# Designing a minibinder against a Gfo/Idh/MocA oxidoreductase

The target is a Gfo/Idh/MocA family oxidoreductase from Bacillota, possibly a single domain of it. The site consists of a β-strand available for backbone pairing, its flanking loops and a nearby helix rich in aromatic residues.

Target sequence: MEVIIMNVGFIGAGKVGCSFGKYFQEHKIQVTGFYSKSEDSSLAASNFTSSKQYLNLRELVDENDTIFITTPDGQIQEVWQKIKNYQIKNKLICHCSGAISSDIFSNIQDYGAYGYSVHPMFSISDKYNSYKKLKKSFIT

Starting 66-residue minibinder: QKVDSLIYLLDHDSSPEIHALAERLLKEKISPDMTYEEAERRAREVSAELKARGAKRVYFILTPAN

The two are predicted to dock like this:
Amino acid sequence: MEVIIMNVGFIGAGKVGCSFGKYFQEHKIQVTGFYSKSEDSSLAASNFTSSKQYLNLRELVDENDTIFITTPDGQIQEVWQKIKNYQIKNKLICHCSGAISSDIFSNIQDYGAYGYSVHPMFSISDKYNSYKKLKKSFIT
Amino acid sequence: QKVDSLIYLLDHDSSPEIHALAERLLKEKISPDMTYEEAERRAREVSAELKARGAKRVYFILTPAN
């Protein structure tokens, strides 16, 4: 079964989030915006991508089919514990951590959502430069 | 057209063995020197091998160079 990415909201507005946001825009995936605990970071990310600065986490989750959690590794489970109680049925919940947890999105199937780890083959080391190398296609 | 980039998505609860296998197979079989069509074909072969080894869902975002 394939899941089609319709629009994307980012929880986390650092280098990884900005790079993915710009990459998705370059490849015709709608990026709605960014939420971050640091309002300066989410404002910078939203300006870079010409998208919405979300000041409310629930609003970001409600408005998006796909949620990318690009916060540091130690914060991913905390974010999951918050958003799992929102209306997440049929949403994709993604993280970009290289650190492997056997169940980082614990019990996600009970909420009717789908969890993925995301693995770029390119190193994303700079939030403005790494998107320039990419064009997007889907394969299942 | 040459392939330009690859991002792959694994089920969040994939085993360390599946993670290591995915990385190894993709590095062995896909390079920026090949056509997009060849890279797509090889990505599908990697997906099939991962599923045979117990992976559930595998996505690829594979982009052509322009």

Initially, the binder's first strand pairs with the target through L6, Y8 and L10, which hydrogen-bond to the backbone of target M121, H119 and S117. All structures and effects on binding here are computational predictions, not measurements. Each step modifies the parent sequence, meaning the best design so far, and its substitutions are carried forward only where stated.

## The paired first strand

Step 1, L10T/Y36L, is expected to reduce affinity. In the parent sequence, binder L10 pairs with target S117 and rests against H119, while binder Y36 hydrogen-bonds to target S137. The variant has no reliable bound arrangement, and the effects of the two substitutions cannot be separated.

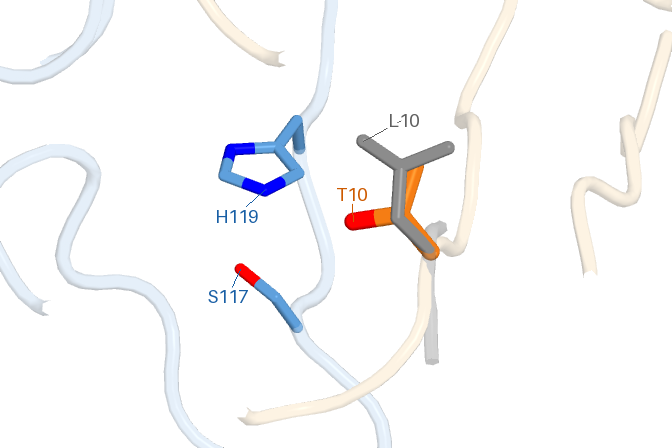
Binder L10T beside target S117 and H119, with the old side chain gray, the new one orange and target residues blue. Each close-up shows one of several predicted models, with close polar atoms joined by dashes; a bond that most other predictions lack is treated as absent in the text.

In step 2, Y8F is expected to reduce affinity sharply. Binder Y8 pairs with target H119 and lies against H119 and M121. Removing only its hydroxyl leaves the binder's placement uncertain. The polar tip may matter, although the contacts do not show why.

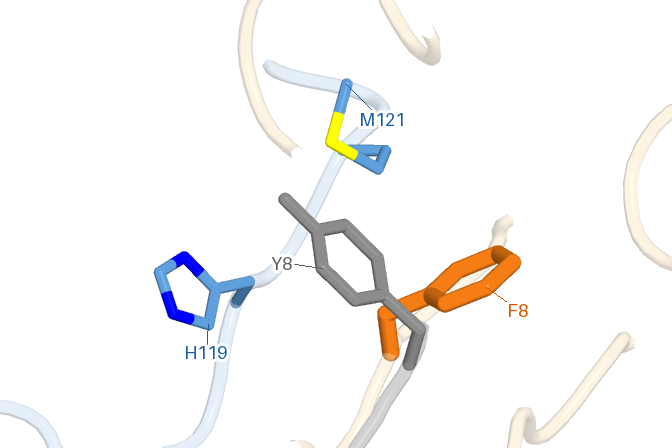
Binder Y8F with target H119 and M121.

Step 3 tries L10I alone, and predicted affinity falls. The binder again cannot be placed reliably. Isoleucine, like threonine, branches next to the backbone, which may fit poorly where leucine meets target S117 and H119.

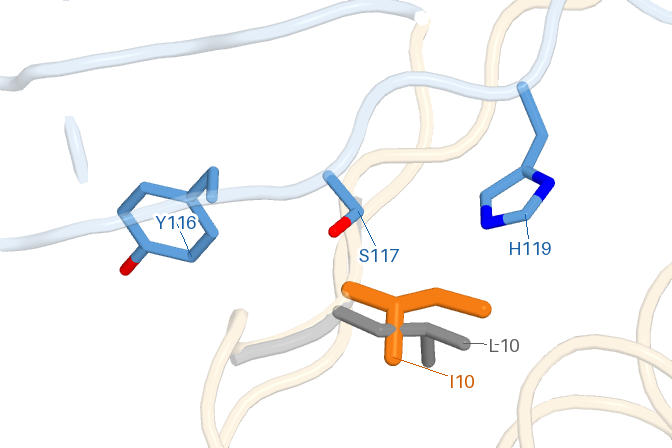
Binder L10I with target Y116, S117 and H119.

## Hydrophobic side chains on both strands

L62F, in step 4, is expected to reduce affinity. Binder L62, on the second strand, only grazes target K135, K136 and S137. With no dependable model of the variant complex, the cost of the larger ring remains unexplained.

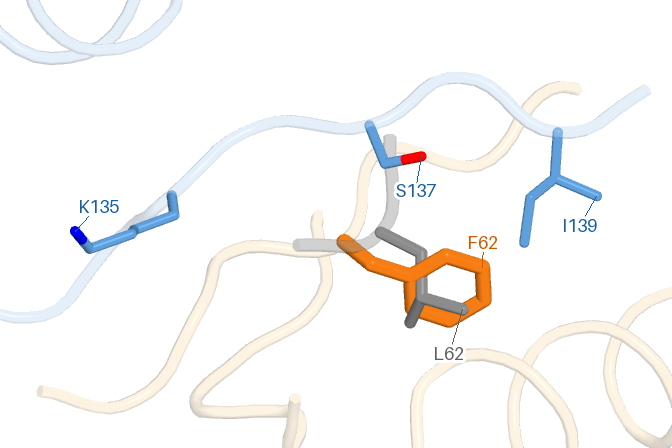
Binder L62F, overlaid on the earlier design's pose, with target K135, S137 and I139.

Step 5 introduces L9F/I61L, which is expected to enhance affinity and becomes the parent sequence. Binder F9 retains leucine's contacts with target Y116 and V118 and also reaches I5, F68 and C94. The binder shifts, and its residue 61 trades target F138 for Y23 and F24 on the helix. Fuller burial of hydrophobic surface is a plausible reason, though this step cannot divide the credit.

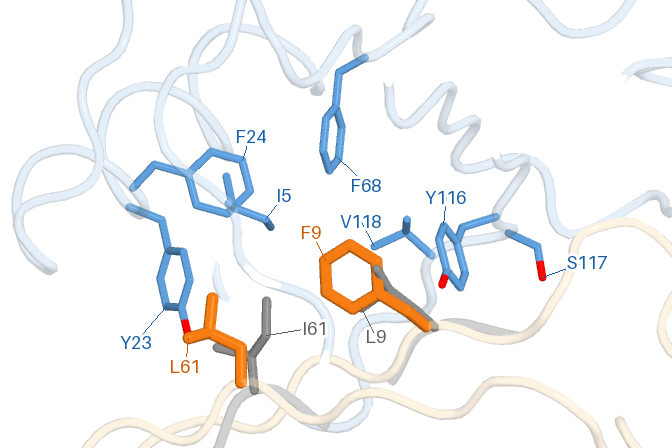
Binder L9F/I61L with target I5, Y23, F24, F68, Y116, S117 and V118.

With L10I/L26N in step 6, a large reduction in affinity is expected. Binder L26 sits on the first helix and covers target M121, a role that polar asparagine probably fills poorly. L10I was already unfavorable alone, so either substitution may contribute, and the variant has no trustworthy pose to inspect.

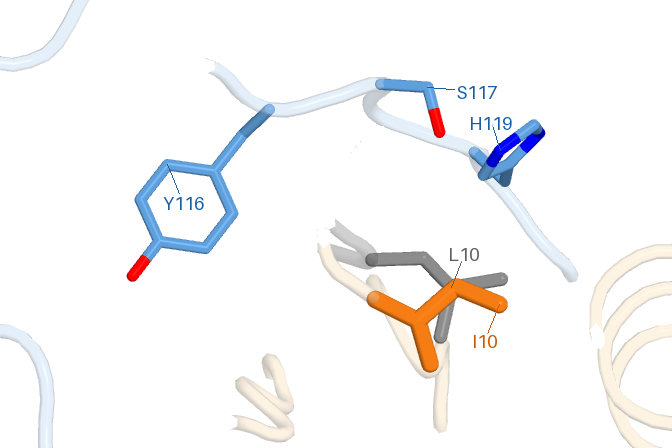
Binder L10I, overlaid on the earlier design's pose, with target Y116, S117 and H119.

## Around target G115 and Y116

Step 7, H12A/Y59E, is expected to enhance affinity, and both substitutions are kept. Binder A12 gives up target I108 but preserves the backbone bond to G115 and the packing against F105, G115 and Y116. Binder residue 59 moves from target V3 to Y116. Elsewhere, binder R57 gains a hydrogen bond to the target G115 backbone, while binder F9 loses target C94. The smaller side chains may together let this region settle more closely.

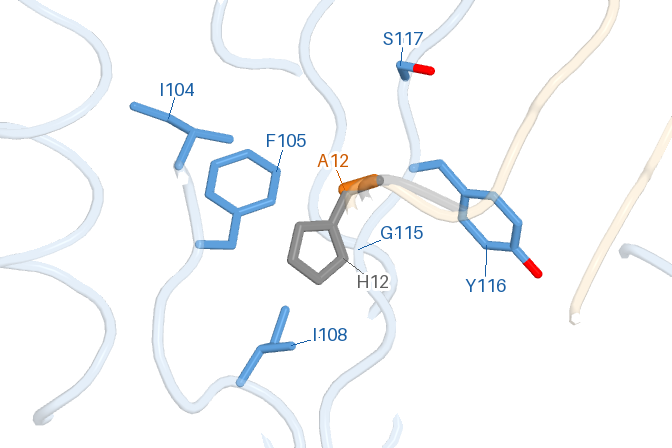
Binder H12A with target I104, F105, I108, G115, Y116 and S117.

D11Y/R57V follows in step 8 and is expected to reduce affinity greatly. Binder Y11 leans on target Y116, which aspartate only brushed, but valine cannot replace arginine's hydrogen bonds to target G115 and Y116. The binder shifts: its F9 loses target F68, and its L10 loses a hydrogen bond to target S117 and contact with H119. Either substitution could be disturbing the strand pairing.

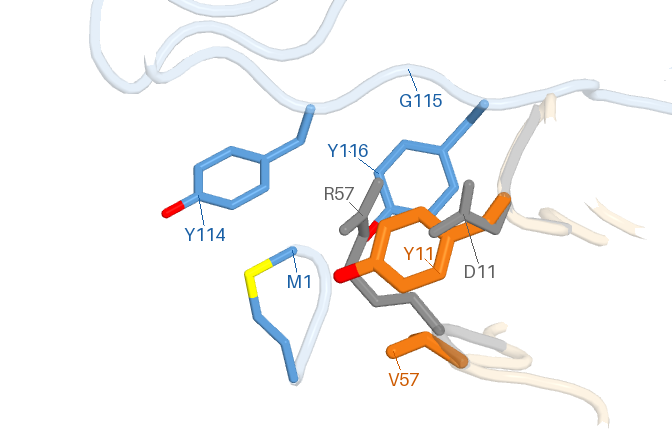
Binder D11Y/R57V with target M1, Y114, G115 and Y116.

## The strand ends and the tail

Step 9, D4R, is expected to leave affinity essentially unchanged, so D4 stays. Both binder residues pair with the backbone of target I124. Arginine adds packing there, while binder F9 and F60 lose target F68 and M1, respectively. The backbone may matter more than the side chain at this position.

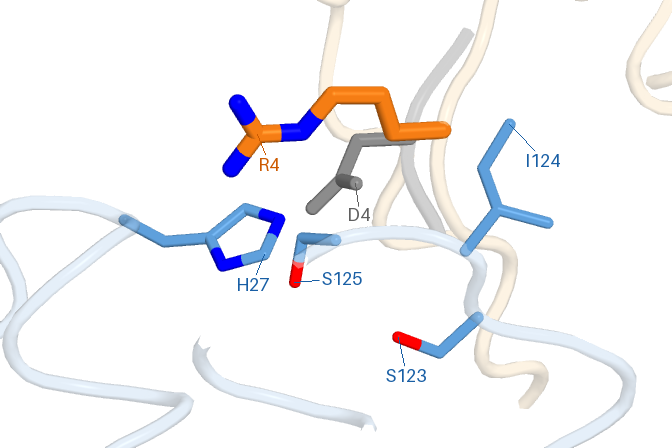
Binder D4R with target H27, S123, I124 and S125.

In step 10, N66Q is expected to enhance affinity and joins the parent sequence. Neither amide at the binder's C-terminus makes a persistent contact with the target, so the contacts do not explain the gain.

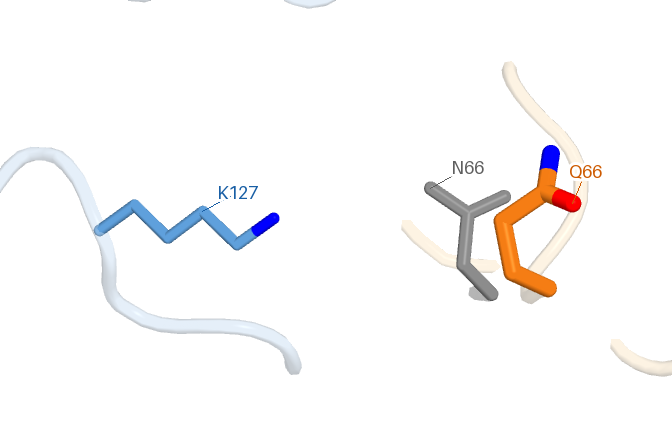
Binder N66Q with target K127.

Step 11 makes D11F, and predicted affinity drops steeply. The ring lies against target Y116, as tyrosine did, while binder L10 loses target H119 and binder S5 loses target S123. Binder R57 is still present, so an aromatic residue at position 11 appears costly in itself, perhaps because it displaces the paired strand.

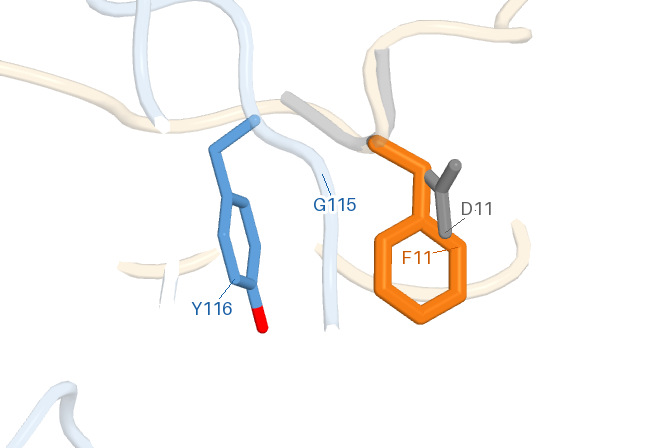
Binder D11F with target G115 and Y116.

## Facing the target helix

For step 12, S5Q/T63Y, the expectation is reduced affinity. Binder Q5 exchanges serine's hydrogen bond to target Y23 for bonds to the M121 and F122 backbone. Binder Y63 adds target Y23 to the existing H27 contact. However, binder V3 loses target F122, and binder D4 loses its bonds to the backbone of target I124 and S125. The added bulk may loosen the beginning of the first strand.

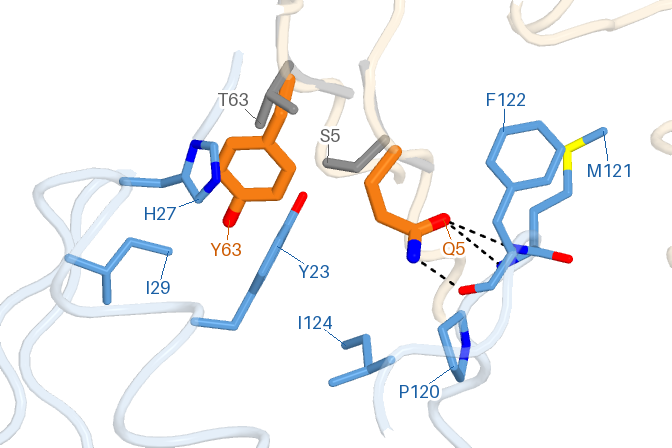
Binder S5Q/T63Y with target Y23, H27, I29, P120, M121, F122 and I124.

S5M alone, in step 13, is expected to reduce affinity sharply. Methionine touches target Y23 and H27 but lacks serine's hydrogen bond to Y23. Binder D4 gains a bond to target H27 and loses one to the S125 backbone, and binder L10 loses one to target S117. Together with step 12, this suggests that position 5 suits a small polar side chain.

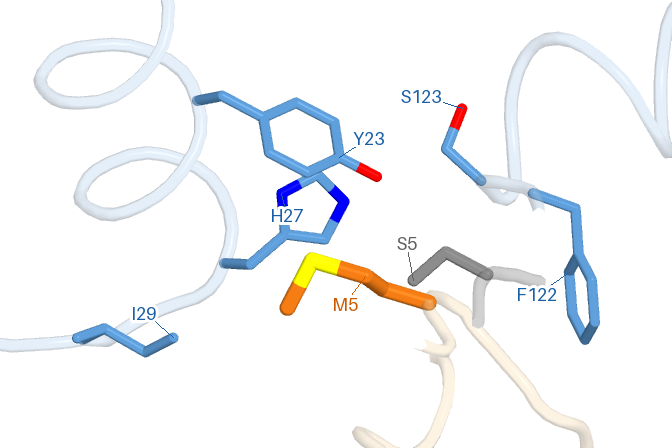
Binder S5M with target Y23, H27, I29, F122 and S123.

Step 14 is the reversion L61I, which is expected to reduce affinity. Leucine nestles against target Y23 and F24, whereas isoleucine only skims them. Binder D4, S5 and L6 also lose interactions with target S125, S123 and F122, respectively. This isolates a benefit of L61 in the current parent sequence, probably from shape, since the two side chains are isomers.

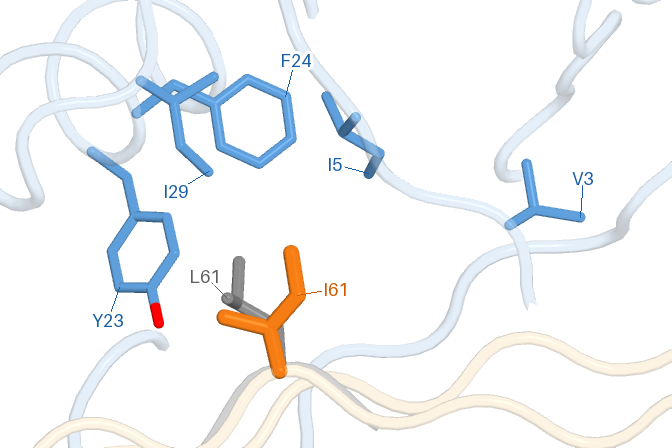
Binder L61I with target V3, I5, Y23, F24 and I29.

## The strand center and the binder's first helix

In step 15, Y8Q/K27Y is expected to reduce affinity. Binder Q8 keeps the backbone pairing with target H119 and adds a hydrogen bond to it, but the ring's packing against H119 and M121 disappears. Binder residue 27 touches target M121 either way, and binder D4, S5 and L6 lose the same interactions as in step 14. Losing the ring may be responsible, but K27Y is not tested separately.

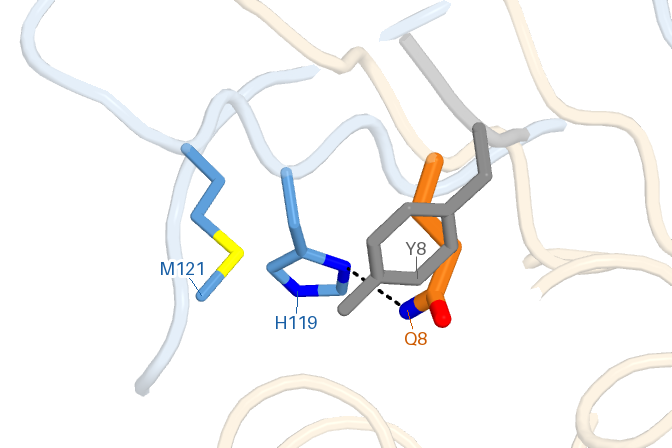
Binder Y8Q with target H119 and M121.

Step 16 combines F9L/H19K, with a large expected reduction in affinity. Binder L9 still meets target Y116 and V118 but falls short of I5, and binder D4 loses its bond to the target S125 backbone. Binder residue 19 makes only glancing contact before and after. This points toward the reach of F9 as important, without excluding an effect of H19K.

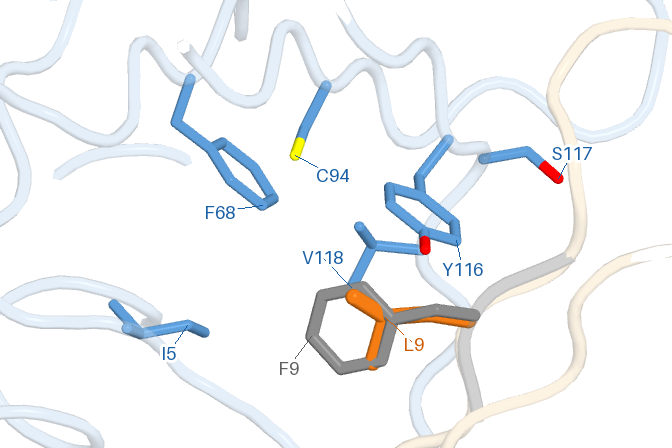
Binder F9L with target I5, F68, C94, Y116, S117 and V118.

## The whole interface

The best design comes from step 10 and carries L9F/H12A/Y59E/I61L/N66Q. Its interface is confidently modelled, and its predicted affinity is far better than that of the starting design.

Final sequence: QKVDSLIYFLDADSSPEIHALAERLLKEKISPDMTYEEAERRAREVSAELKARGAKRVEFLLTPAQ

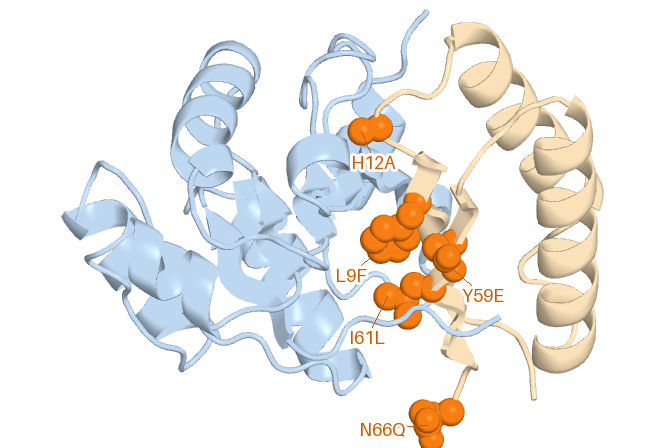
The final complex, with the target pale blue, the binder pale orange and side chains that differ from the start as orange spheres.

The predictions favor a binder that pairs along the target backbone from G115 to I124, using binder positions 4, 6, 8, 10 and 12. Along that stretch they favor a small polar serine at 5 for target Y23, tyrosine at 8 over target H119 and M121, and leucine at 10. Phenylalanine at 9 reaches target I5, Y116 and V118, while leucine at 61 fits target Y23 and F24. Around target G115 and Y116, the favored binder combination is a small A12, a hydrogen-bonding R57 and E59, although these, like F9, are only tested in paired substitutions.

The predictions argue against β-branched residues at binder positions 10 and 61, aromatic rings at 11 and 62, long side chains at 5, and removal of the Y8 hydroxyl. Added local contacts generally fail to improve predicted affinity when they come at the expense of the strand's backbone hydrogen bonds.